# Side-chain replacements in a minibinder against an EthD family reductase

Target, an EthD family reductase from Mycobacteriales: MFKAIALLTRRADLTREQFIEYYETRHAPLITSLLPPFREYRRNFLEHDDRLAGPDAPAADFDVVSEFVFDDRAGYEAMLAAYAVPDTARRIAADEENFVDRTRTRMYVVETRSTDTGA

Starting minibinder, 67 residues: MLTFVEWVRKNYPEVAEADEEFLKAFESLTGYSVEEIDEAFEYLPDYLQIIFDYRFKLLKEYLEENQ

The predicted pose of the binder on its target:
Amino acid sequence: MFKAIALLTRRADLTREQFIEYYETRHAPLITSLLPPFREYRRNFLEHDDRLAGPDAPAADFDVVSEFVFDDRAGYEAMLAAYAVPDTARRIAADEENFVDRTRTRMYVVETRSTDTGA
Amino acid sequence: MLTFVEWVRKNYPEVAEADEEFLKAFESLTGYSVEEIDEAFEYLPDYLQIIFDYRFKLLKEYLEENQ
């Protein structure tokens, strides 16, 4: 299993609700149509008003953690190369300009650890 | 003719040794022109531009020799 996460920030002129609606109805379908299939693709939108933090902790400067899961690193690298296909890169850029502040996006490869706790 | 990865092995063997698996993913991009690759690069977000910059320079050099 290989996971990457992206931290995306909404355009300043959008509400949280507008950001979520665009991502879920336009952007996520576009991504899944243009790129090789992910094992899993999750979007975790922060509830800023329901934040638990100490009084001096800085506010998050992103609005969503998007998770992309692949079978292995080669799958992740194939996704990056597919992204770089000229028409694909152009279409993703145009779509992101509608709802994302692209200057703030960060992406990380992560080491996932999990514990099966039962239910 | 040489594939992109074979060409990198010949001309930049230390790069091929370090990066061959990622460079293999770029074989699908060899069907595009240098102009199309330049345009694609400019559409990439900053964090992909950083990791792709050197690899796209190699890809463009390969395309210039083989077009």

The binding site was largely helical. The target's Glu77, Leu80, Ala81, Tyr83, Ala84, Val85 and Pro86 formed a mostly nonpolar surface with an acidic end. The site continued across helical Ala89, Arg90, Ala93 and Arg102 to Thr105 in a loop and Met107 on a strand. The binder met it with helices 2, 3 and 4 and their connecting loops.

All structures and binding effects described here were computed, and experiments would be needed to confirm them. Each variant was made from, and compared with, the best design so far, called the reference. Replacements were always in the binder, and every residue numbered above 67 belongs to the target.

## Variant 1: Tyr32→Thr and Tyr47→Ile

The binder's Tyr32, in the loop after helix 2, lay against the target's Val85 and Pro86, while Tyr47 on helix 4 covered Thr105 and Met107. Exchanging both rings for smaller, branched side chains was predicted to weaken binding greatly. No reliable binding arrangement emerged. Lost aromatic packing was a plausible cause, but the two effects could not be separated.

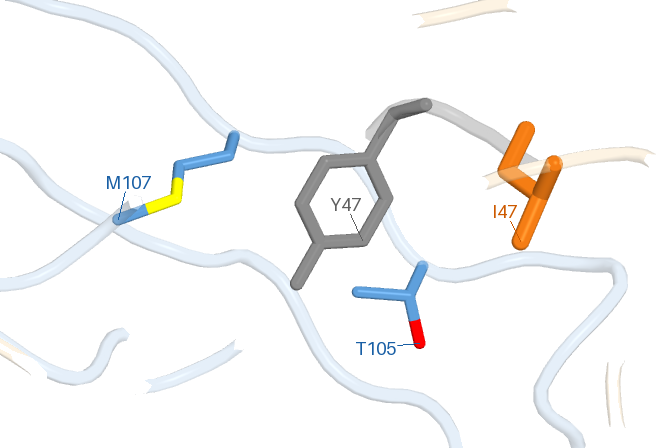
Tyr47→Ile laid onto the reference pose near target Thr105 and Met107, with the old side chain gray, the new one orange and target residues blue. Only one of the repeated predictions is pictured each time, with dashes for its possible hydrogen bonds; the text goes by what most predictions agree on, which may be fewer bonds.

## Variant 2: Phe26→Ser and Tyr43→Gln

Phe26 on helix 2 rested on the target's Ala81. Tyr43 on helix 3 spanned Ala89, Arg90 and Ala93 and made a backbone hydrogen bond to Arg102. This variant ranked far lower and could not be placed on the target with confidence. Alanines leave room for a ring to approach a helix closely, and the polar replacements probably filled that room poorly.

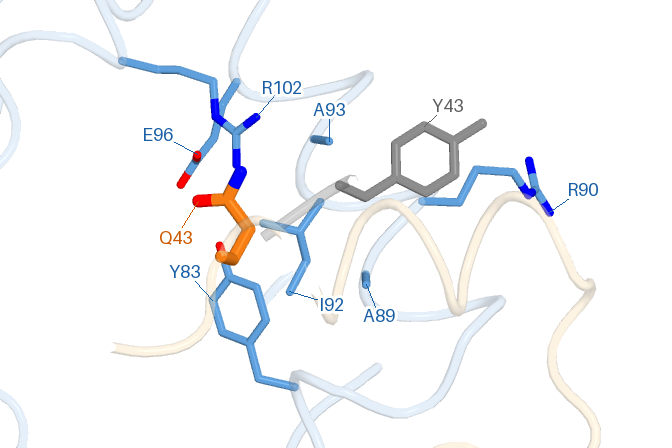
Tyr43→Gln laid onto the reference pose, among target residues including Ala89, Arg90, Ala93 and Arg102.

## Variant 3: Glu21→Phe and Tyr43→Trp

Glu21 on helix 2 only grazed the target's Glu77, whereas Tyr43 sat against Ala89, Arg90 and Ala93. With both enlarged, predicted affinity decreased. Phe21 packed against Glu77, and Trp43 kept the tyrosine's partners and the backbone hydrogen bond, so the contacts did not explain the decline.

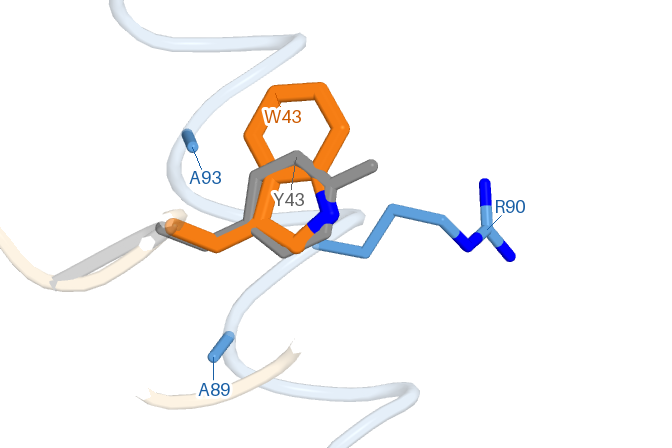
Tyr43→Trp beside target Ala89, Arg90 and Ala93.

## Variant 4: Phe22→Arg and Phe52→Leu

Phe22 on helix 2 contacted the target's Glu77 and Leu80, and Phe52 on helix 4 contacted Leu80 and Ala84. The pair of replacements was predicted to strengthen binding, and both were carried forward in a new reference.

Arg22 formed a salt bridge with Glu77, although it also approached the like-charged Arg73. The binder's Arg55 joined it in pairing with Glu77, and Ala25 packed against the same residue. Leu52 only brushed Leu80, and Tyr32 lost contact with Val85. Charge pairing around the target's carboxylate probably outweighed the lost packing, though neither replacement was tested alone.

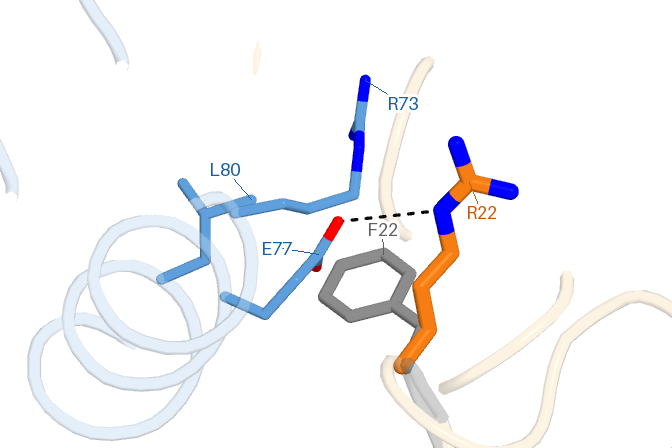
Phe22→Arg with target Arg73, Glu77 and Leu80.

## Variant 5: Thr30→Glu and Leu52→Phe

Thr30 on helix 2 had no persistent partner, and Leu52 just reached the target's Leu80. The variant underperformed the new reference in silico. Restored Phe52 regained its packing against Leu80 and Ala84, while Glu30 made no lasting contact. The contacts left the result unexplained, and the cost could have come from the ring, the added charge or both.

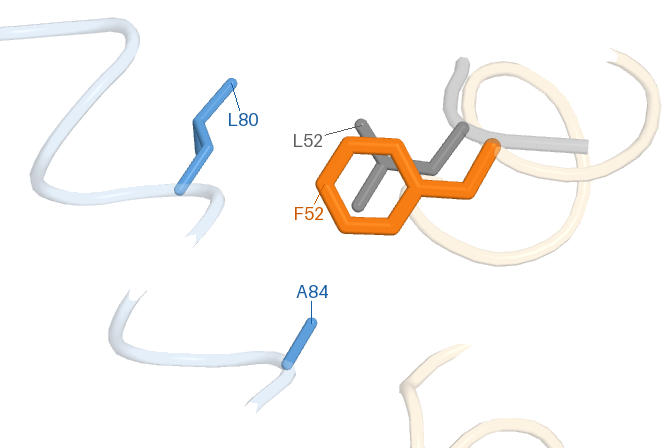
Leu52→Phe next to target Leu80 and Ala84.

## Variant 6: Gly31→Lys and Asp46→Pro

Neither Gly31, in a loop, nor Asp46, at the start of helix 4, touched the target steadily. Replacing them was predicted to stabilize the complex, and this variant became the reference. Lys31 remained without a partner, while Pro46 lightly touched the target's Arg102 and Thr103. Proline restricts the backbone and often suits a helix's first turn, so it may have steadied the neighboring interface residues. A contribution from Lys31 remained possible.

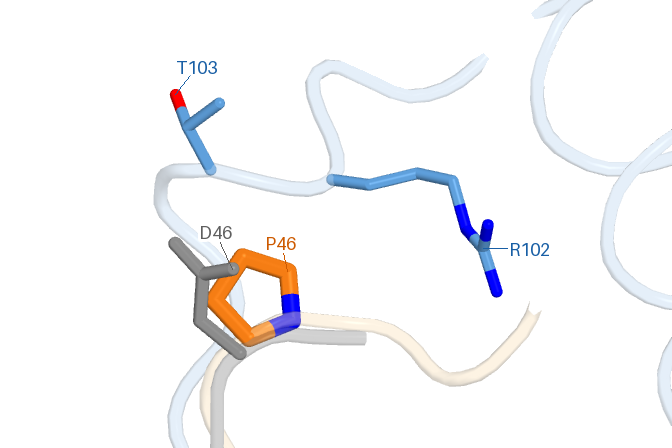
Asp46→Pro near target Arg102 and Thr103.

## Variant 7: Tyr32→Leu and Tyr43→Gly

In this reference, Tyr32 again touched both Val85 and Pro86 of the target, and Tyr43 still covered Ala89, Arg90 and Ala93. Predicted affinity decreased sharply, and the modelled complex was too uncertain to interpret. Glycine removes the side chain entirely and tends to loosen helices, which may have compounded any loss at position 32.

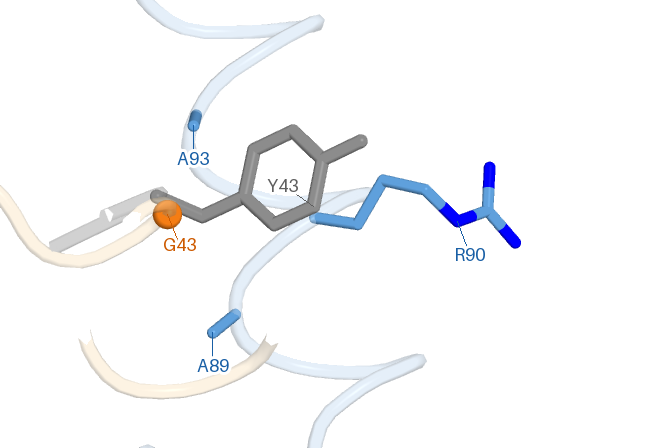
Tyr43→Gly with target Ala89, Arg90 and Ala93.

## Variant 8: Pro45→Trp and Pro46→Trp

Pro45, in the loop before helix 4, nestled against the target's Tyr83 and Arg102, and Pro46 skimmed Arg102 and Thr103. Two tryptophans here were predicted to destabilize the complex severely. No dependable pose was found. The bulky rings may have crowded the site, and the turn may have lost the shape imposed by its prolines.

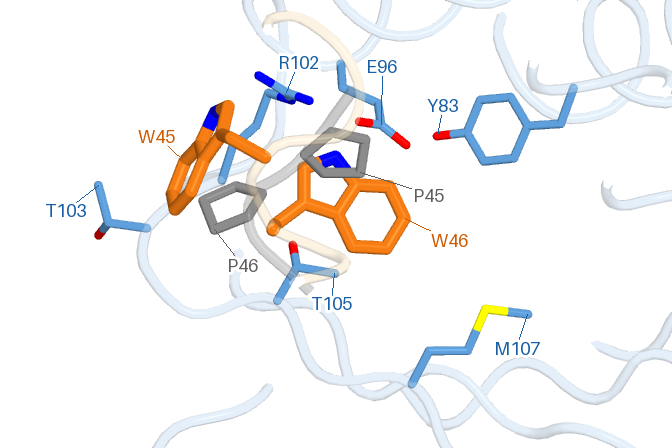
Pro45→Trp and Pro46→Trp among target residues including Tyr83, Arg102 and Thr103.

## Variant 9: Glu21→Leu and Leu52→Gln

Glu21 now lay against the target's Ala74, while Leu52 had marginal contact with Leu80. The variant ranked much lower. Leu21 packed against Arg73 and Ala74, and Gln52 still grazed Leu80, but the binder's Arg55 lost its salt bridge to Glu77. That loss may have mattered more than the added packing, illustrating how replacements can act beyond their own positions.

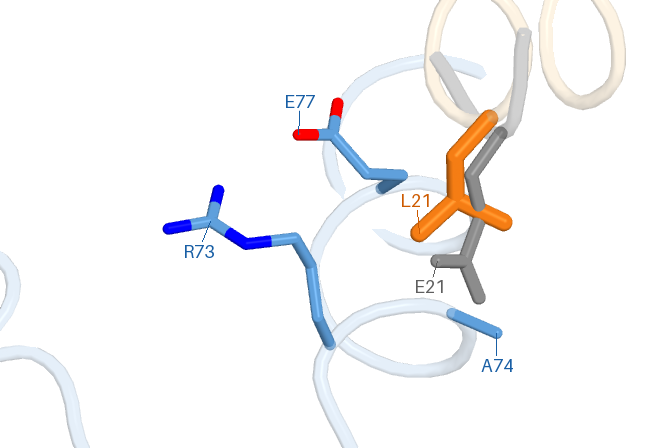
Glu21→Leu near target Arg73, Ala74 and Glu77.

## Variant 10: Glu21→Lys and Leu44→His

Glu21 touched the target's Ala74, and Leu44, in the loop after helix 3, leaned on Tyr83. Together these replacements were predicted to weaken binding substantially. Lys21 found no steady partner. His44 reached Tyr83 and Ala84, but neighboring Pro45 lost contact with Tyr83, suggesting that the more polar ring had disturbed the seating of the loop.

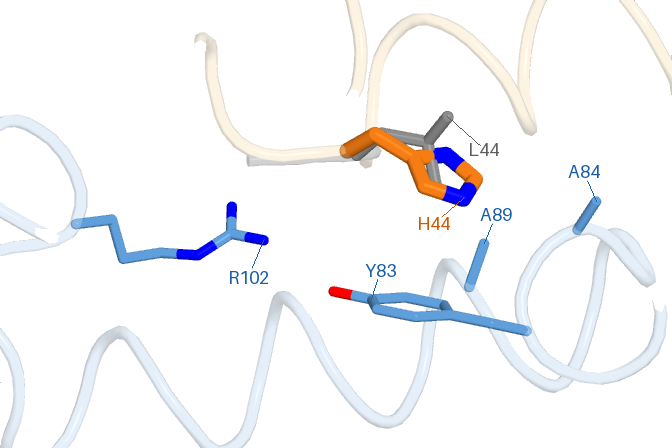
Leu44→His with target Tyr83, Ala84, Ala89 and Arg102.

## Variant 11: Tyr47→Gln and Leu52→Ser

Tyr47 covered the target's Thr105 and Met107, and Leu52 sat at the edge of Leu80. In silico, the variant underperformed by a wide margin. Gln47 kept only faint contact with the tyrosine's partners, and Ser52 had no stable contact, although the binder's Leu48 gained one with Met107. The smaller, polar side chains probably buried too little nonpolar surface.

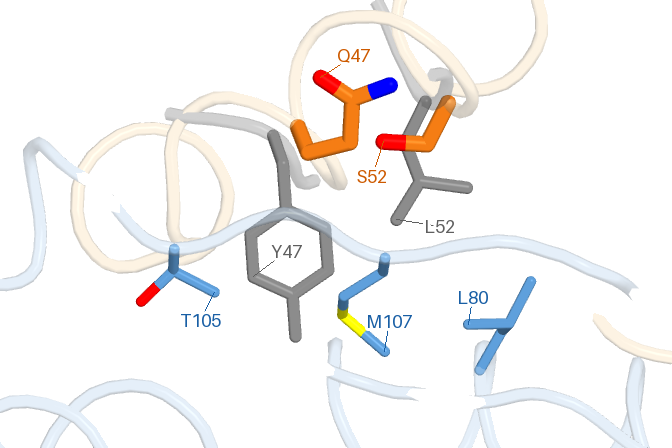
Tyr47→Gln and Leu52→Ser with target Leu80, Thr105 and Met107.

## Variant 12: Tyr32→Phe and Pro45→Trp

Tyr32 rested on the target's Val85 and Pro86, and Pro45 on Tyr83 and Arg102. A large decrease in predicted affinity followed. Phe32 preserved both contacts, whereas Trp45 lay against Thr105 and Met107 instead of the proline's partners. Position 45 was therefore the likelier cause, although a role for the Tyr32 hydroxyl was not excluded.

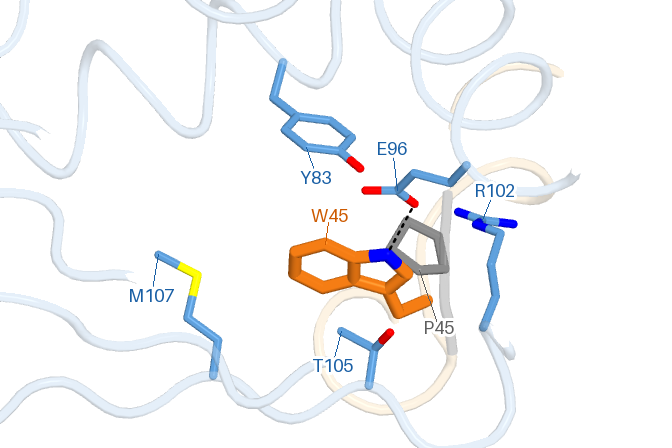
Pro45→Trp among target residues including Tyr83, Arg102, Thr105 and Met107.

## Variant 13: Tyr43→Asn and Leu44→Val

Tyr43 lay across the target's Ala89, Arg90 and Ala93, and adjacent Leu44 met Tyr83. Shortening both was predicted to destabilize the complex markedly. The new residues kept those partners, the backbone hydrogen bond to Arg102 survived, and the binder's Glu39 gained a salt bridge to Arg90. However, Pro45 no longer packed against Arg102. The shorter side chains may have touched the same residues while fitting them less fully.

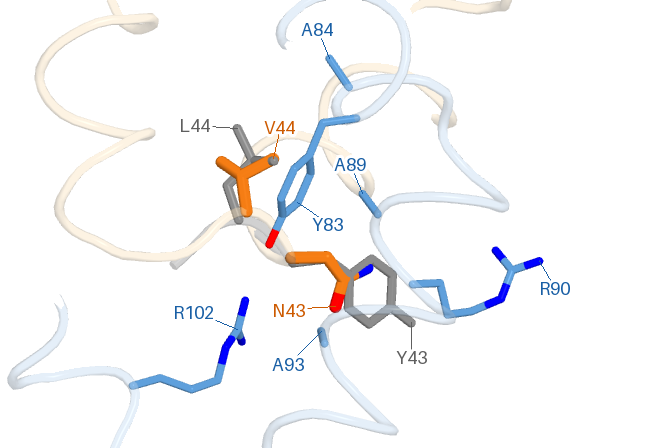
Tyr43→Asn and Leu44→Val near target residues including Tyr83, Ala89, Arg90, Ala93 and Arg102.

## Variant 14: Glu21→Gln and Ser28→Asn

On helix 2, Glu21 contacted the target's Ala74 and Ser28 had no regular partner. The variant ranked about level with the reference, which was retained. Gln21 brushed Arg73 and Glu77, and Asn28 made no lasting contact. Both peripheral positions appeared to tolerate these modest polar replacements.

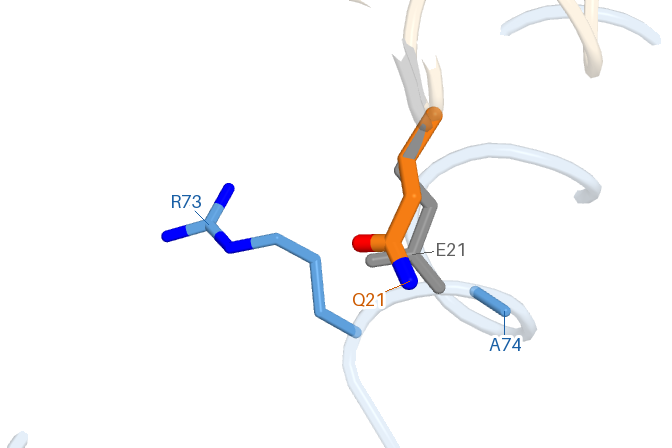
Glu21→Gln beside target Arg73 and Ala74.

## Variant 15: Leu44→Tyr and Pro45→Val

Leu44 and Pro45 both pressed against the target's Tyr83, with Pro45 also touching Arg102. This combination was predicted to weaken binding greatly, and its position on the target remained uncertain. Extra bulk at 44 and loss of the proline ring at 45 may have distorted a closely fitted loop.

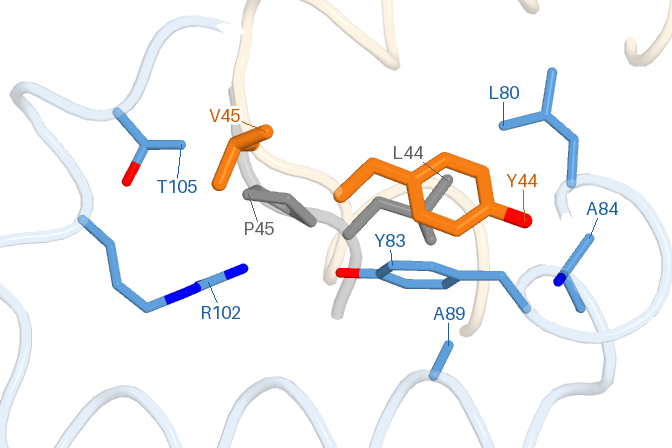
Leu44→Tyr and Pro45→Val among target residues including Tyr83, Ala84 and Arg102.

## Variant 16: Pro45→Ala and Leu52→Arg

Pro45 engaged the target's Tyr83 and Arg102, while Leu52 made glancing contact with Leu80. The variant ranked far lower, with no trustworthy pose. Alanine, like valine and tryptophan, lacks proline's backbone constraint, so a need for that constraint would fit every variant at position 45. Placing a charge near nonpolar Leu80 could also have contributed.

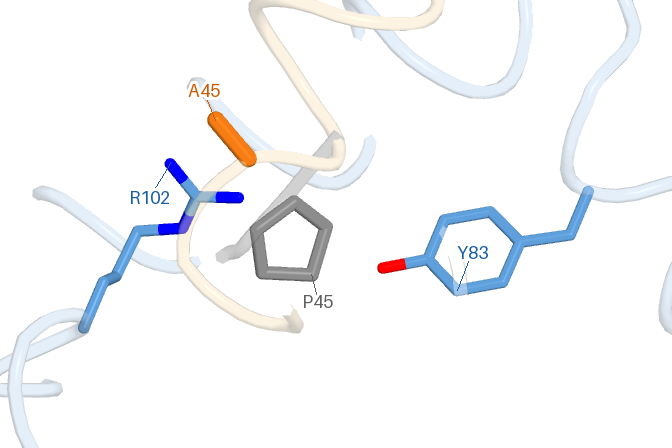
Pro45→Ala beside target Tyr83 and Arg102.

## Variant 17: Ser28→Thr and Ile51→Ala

Ser28 on helix 2 and Ile51 on helix 4 both lacked sustained target contacts. The variant outperformed the reference in silico and took its place. Thr28 just reached the target's Ala81, and Ala51 still had no partner. Threonine's extra methyl group may have helped, but so light a contact did not clearly explain the gain, and the two replacements were not tested separately.

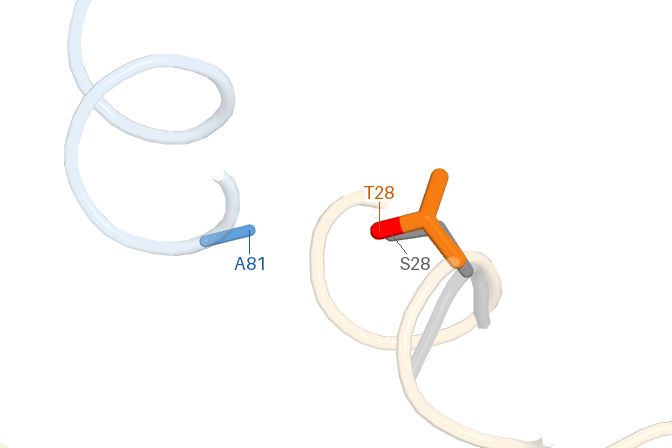
Ser28→Thr near target Ala81.

## Variant 18: Ala25→Gly and Tyr47→Pro

Ala25 on helix 2 abutted the target's Glu77, and Tyr47 covered Thr105 and Met107. Predicted affinity decreased relative to the new reference. Gly25 left Glu77 and only grazed Ala81, and Tyr32 lost Val85. Pro47 nevertheless contacted Thr105, Arg106 and Met107, while the binder's Leu48 gained Leu80 and Met107. Looser packing around a glycine-containing helix 2 may have outweighed those gains.

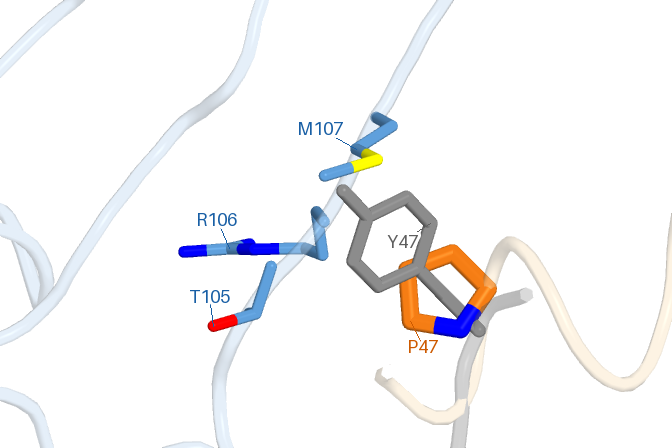
Tyr47→Pro with target Thr105, Arg106 and Met107.

## Variant 19: Tyr32→Met and Glu36→Leu

Tyr32 spanned the target's Val85 and Pro86, and Glu36 on helix 3 scarcely reached Pro86. This variant ranked lower. Both new side chains packed against Pro86, but Met32 did not retain Val85. A broad ring may have covered these two adjacent residues better than a flexible chain could.

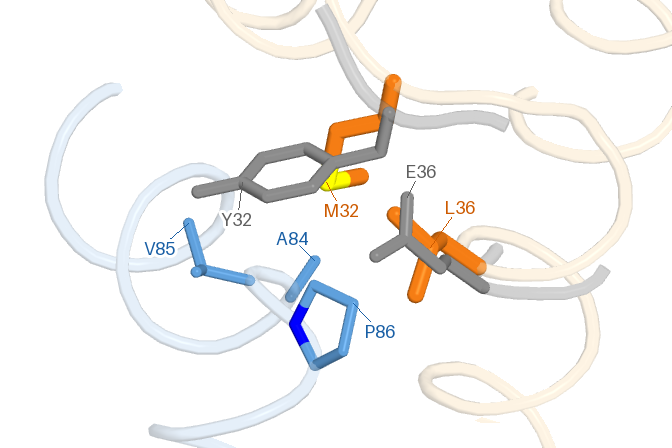
Tyr32→Met and Glu36→Leu near target Ala84, Val85 and Pro86.

## The resulting design

Variant 17 was the best overall and ranked far higher than the starting design. It carried Phe22→Arg, Ser28→Thr, Gly31→Lys, Asp46→Pro, Ile51→Ala and Phe52→Leu, and its interface was predicted with confidence.

Final sequence: MLTFVEWVRKNYPEVAEADEERLKAFETLTKYSVEEIDEAFEYLPPYLQIALDYRFKLLKEYLEENQ

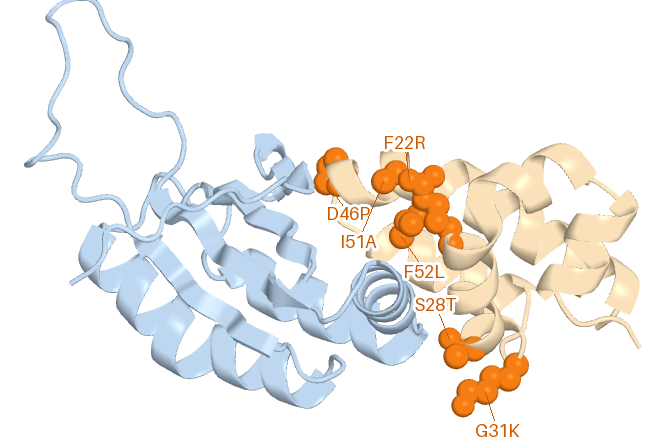
The final complex, with the target pale blue, the binder pale orange and the side chains that differ from the start as orange spheres.

## What this target wants from a binder

The predictions favored broad nonpolar packing with charge pairing at one end. Aromatic binder residues covered much of the site: Phe26 on the target's Ala81, Phe56 on Ala84, Tyr32 on Val85 and Pro86, Tyr43 on Ala89, Arg90 and Ala93, and Tyr47 on Thr105 and Met107. Leu29 added aliphatic packing against Ala84 and Val85. At the acidic end, the preferred designs paired binder arginines 22 and 55 with the target's Glu77, with small Ala25 alongside.

Around the target's Tyr83, the predictions favored a compact, nonpolar group of Leu44, Pro45 and Leu48. Next to it, Pro46 packed against Arg102 and Thr103 in the final model, and Tyr43 kept its backbone hydrogen bond to Arg102.

Because replacements came in pairs, preferences at single positions remained inferences. Within that limit, the predictions argued against replacing Tyr43, Leu44 or Pro45, removing the rings at 32 and 47, or putting polar or charged side chains at 52. They also disfavored gaining a new contact at the expense of the Glu77 salt bridges or the loop's fit against Tyr83 and Arg102.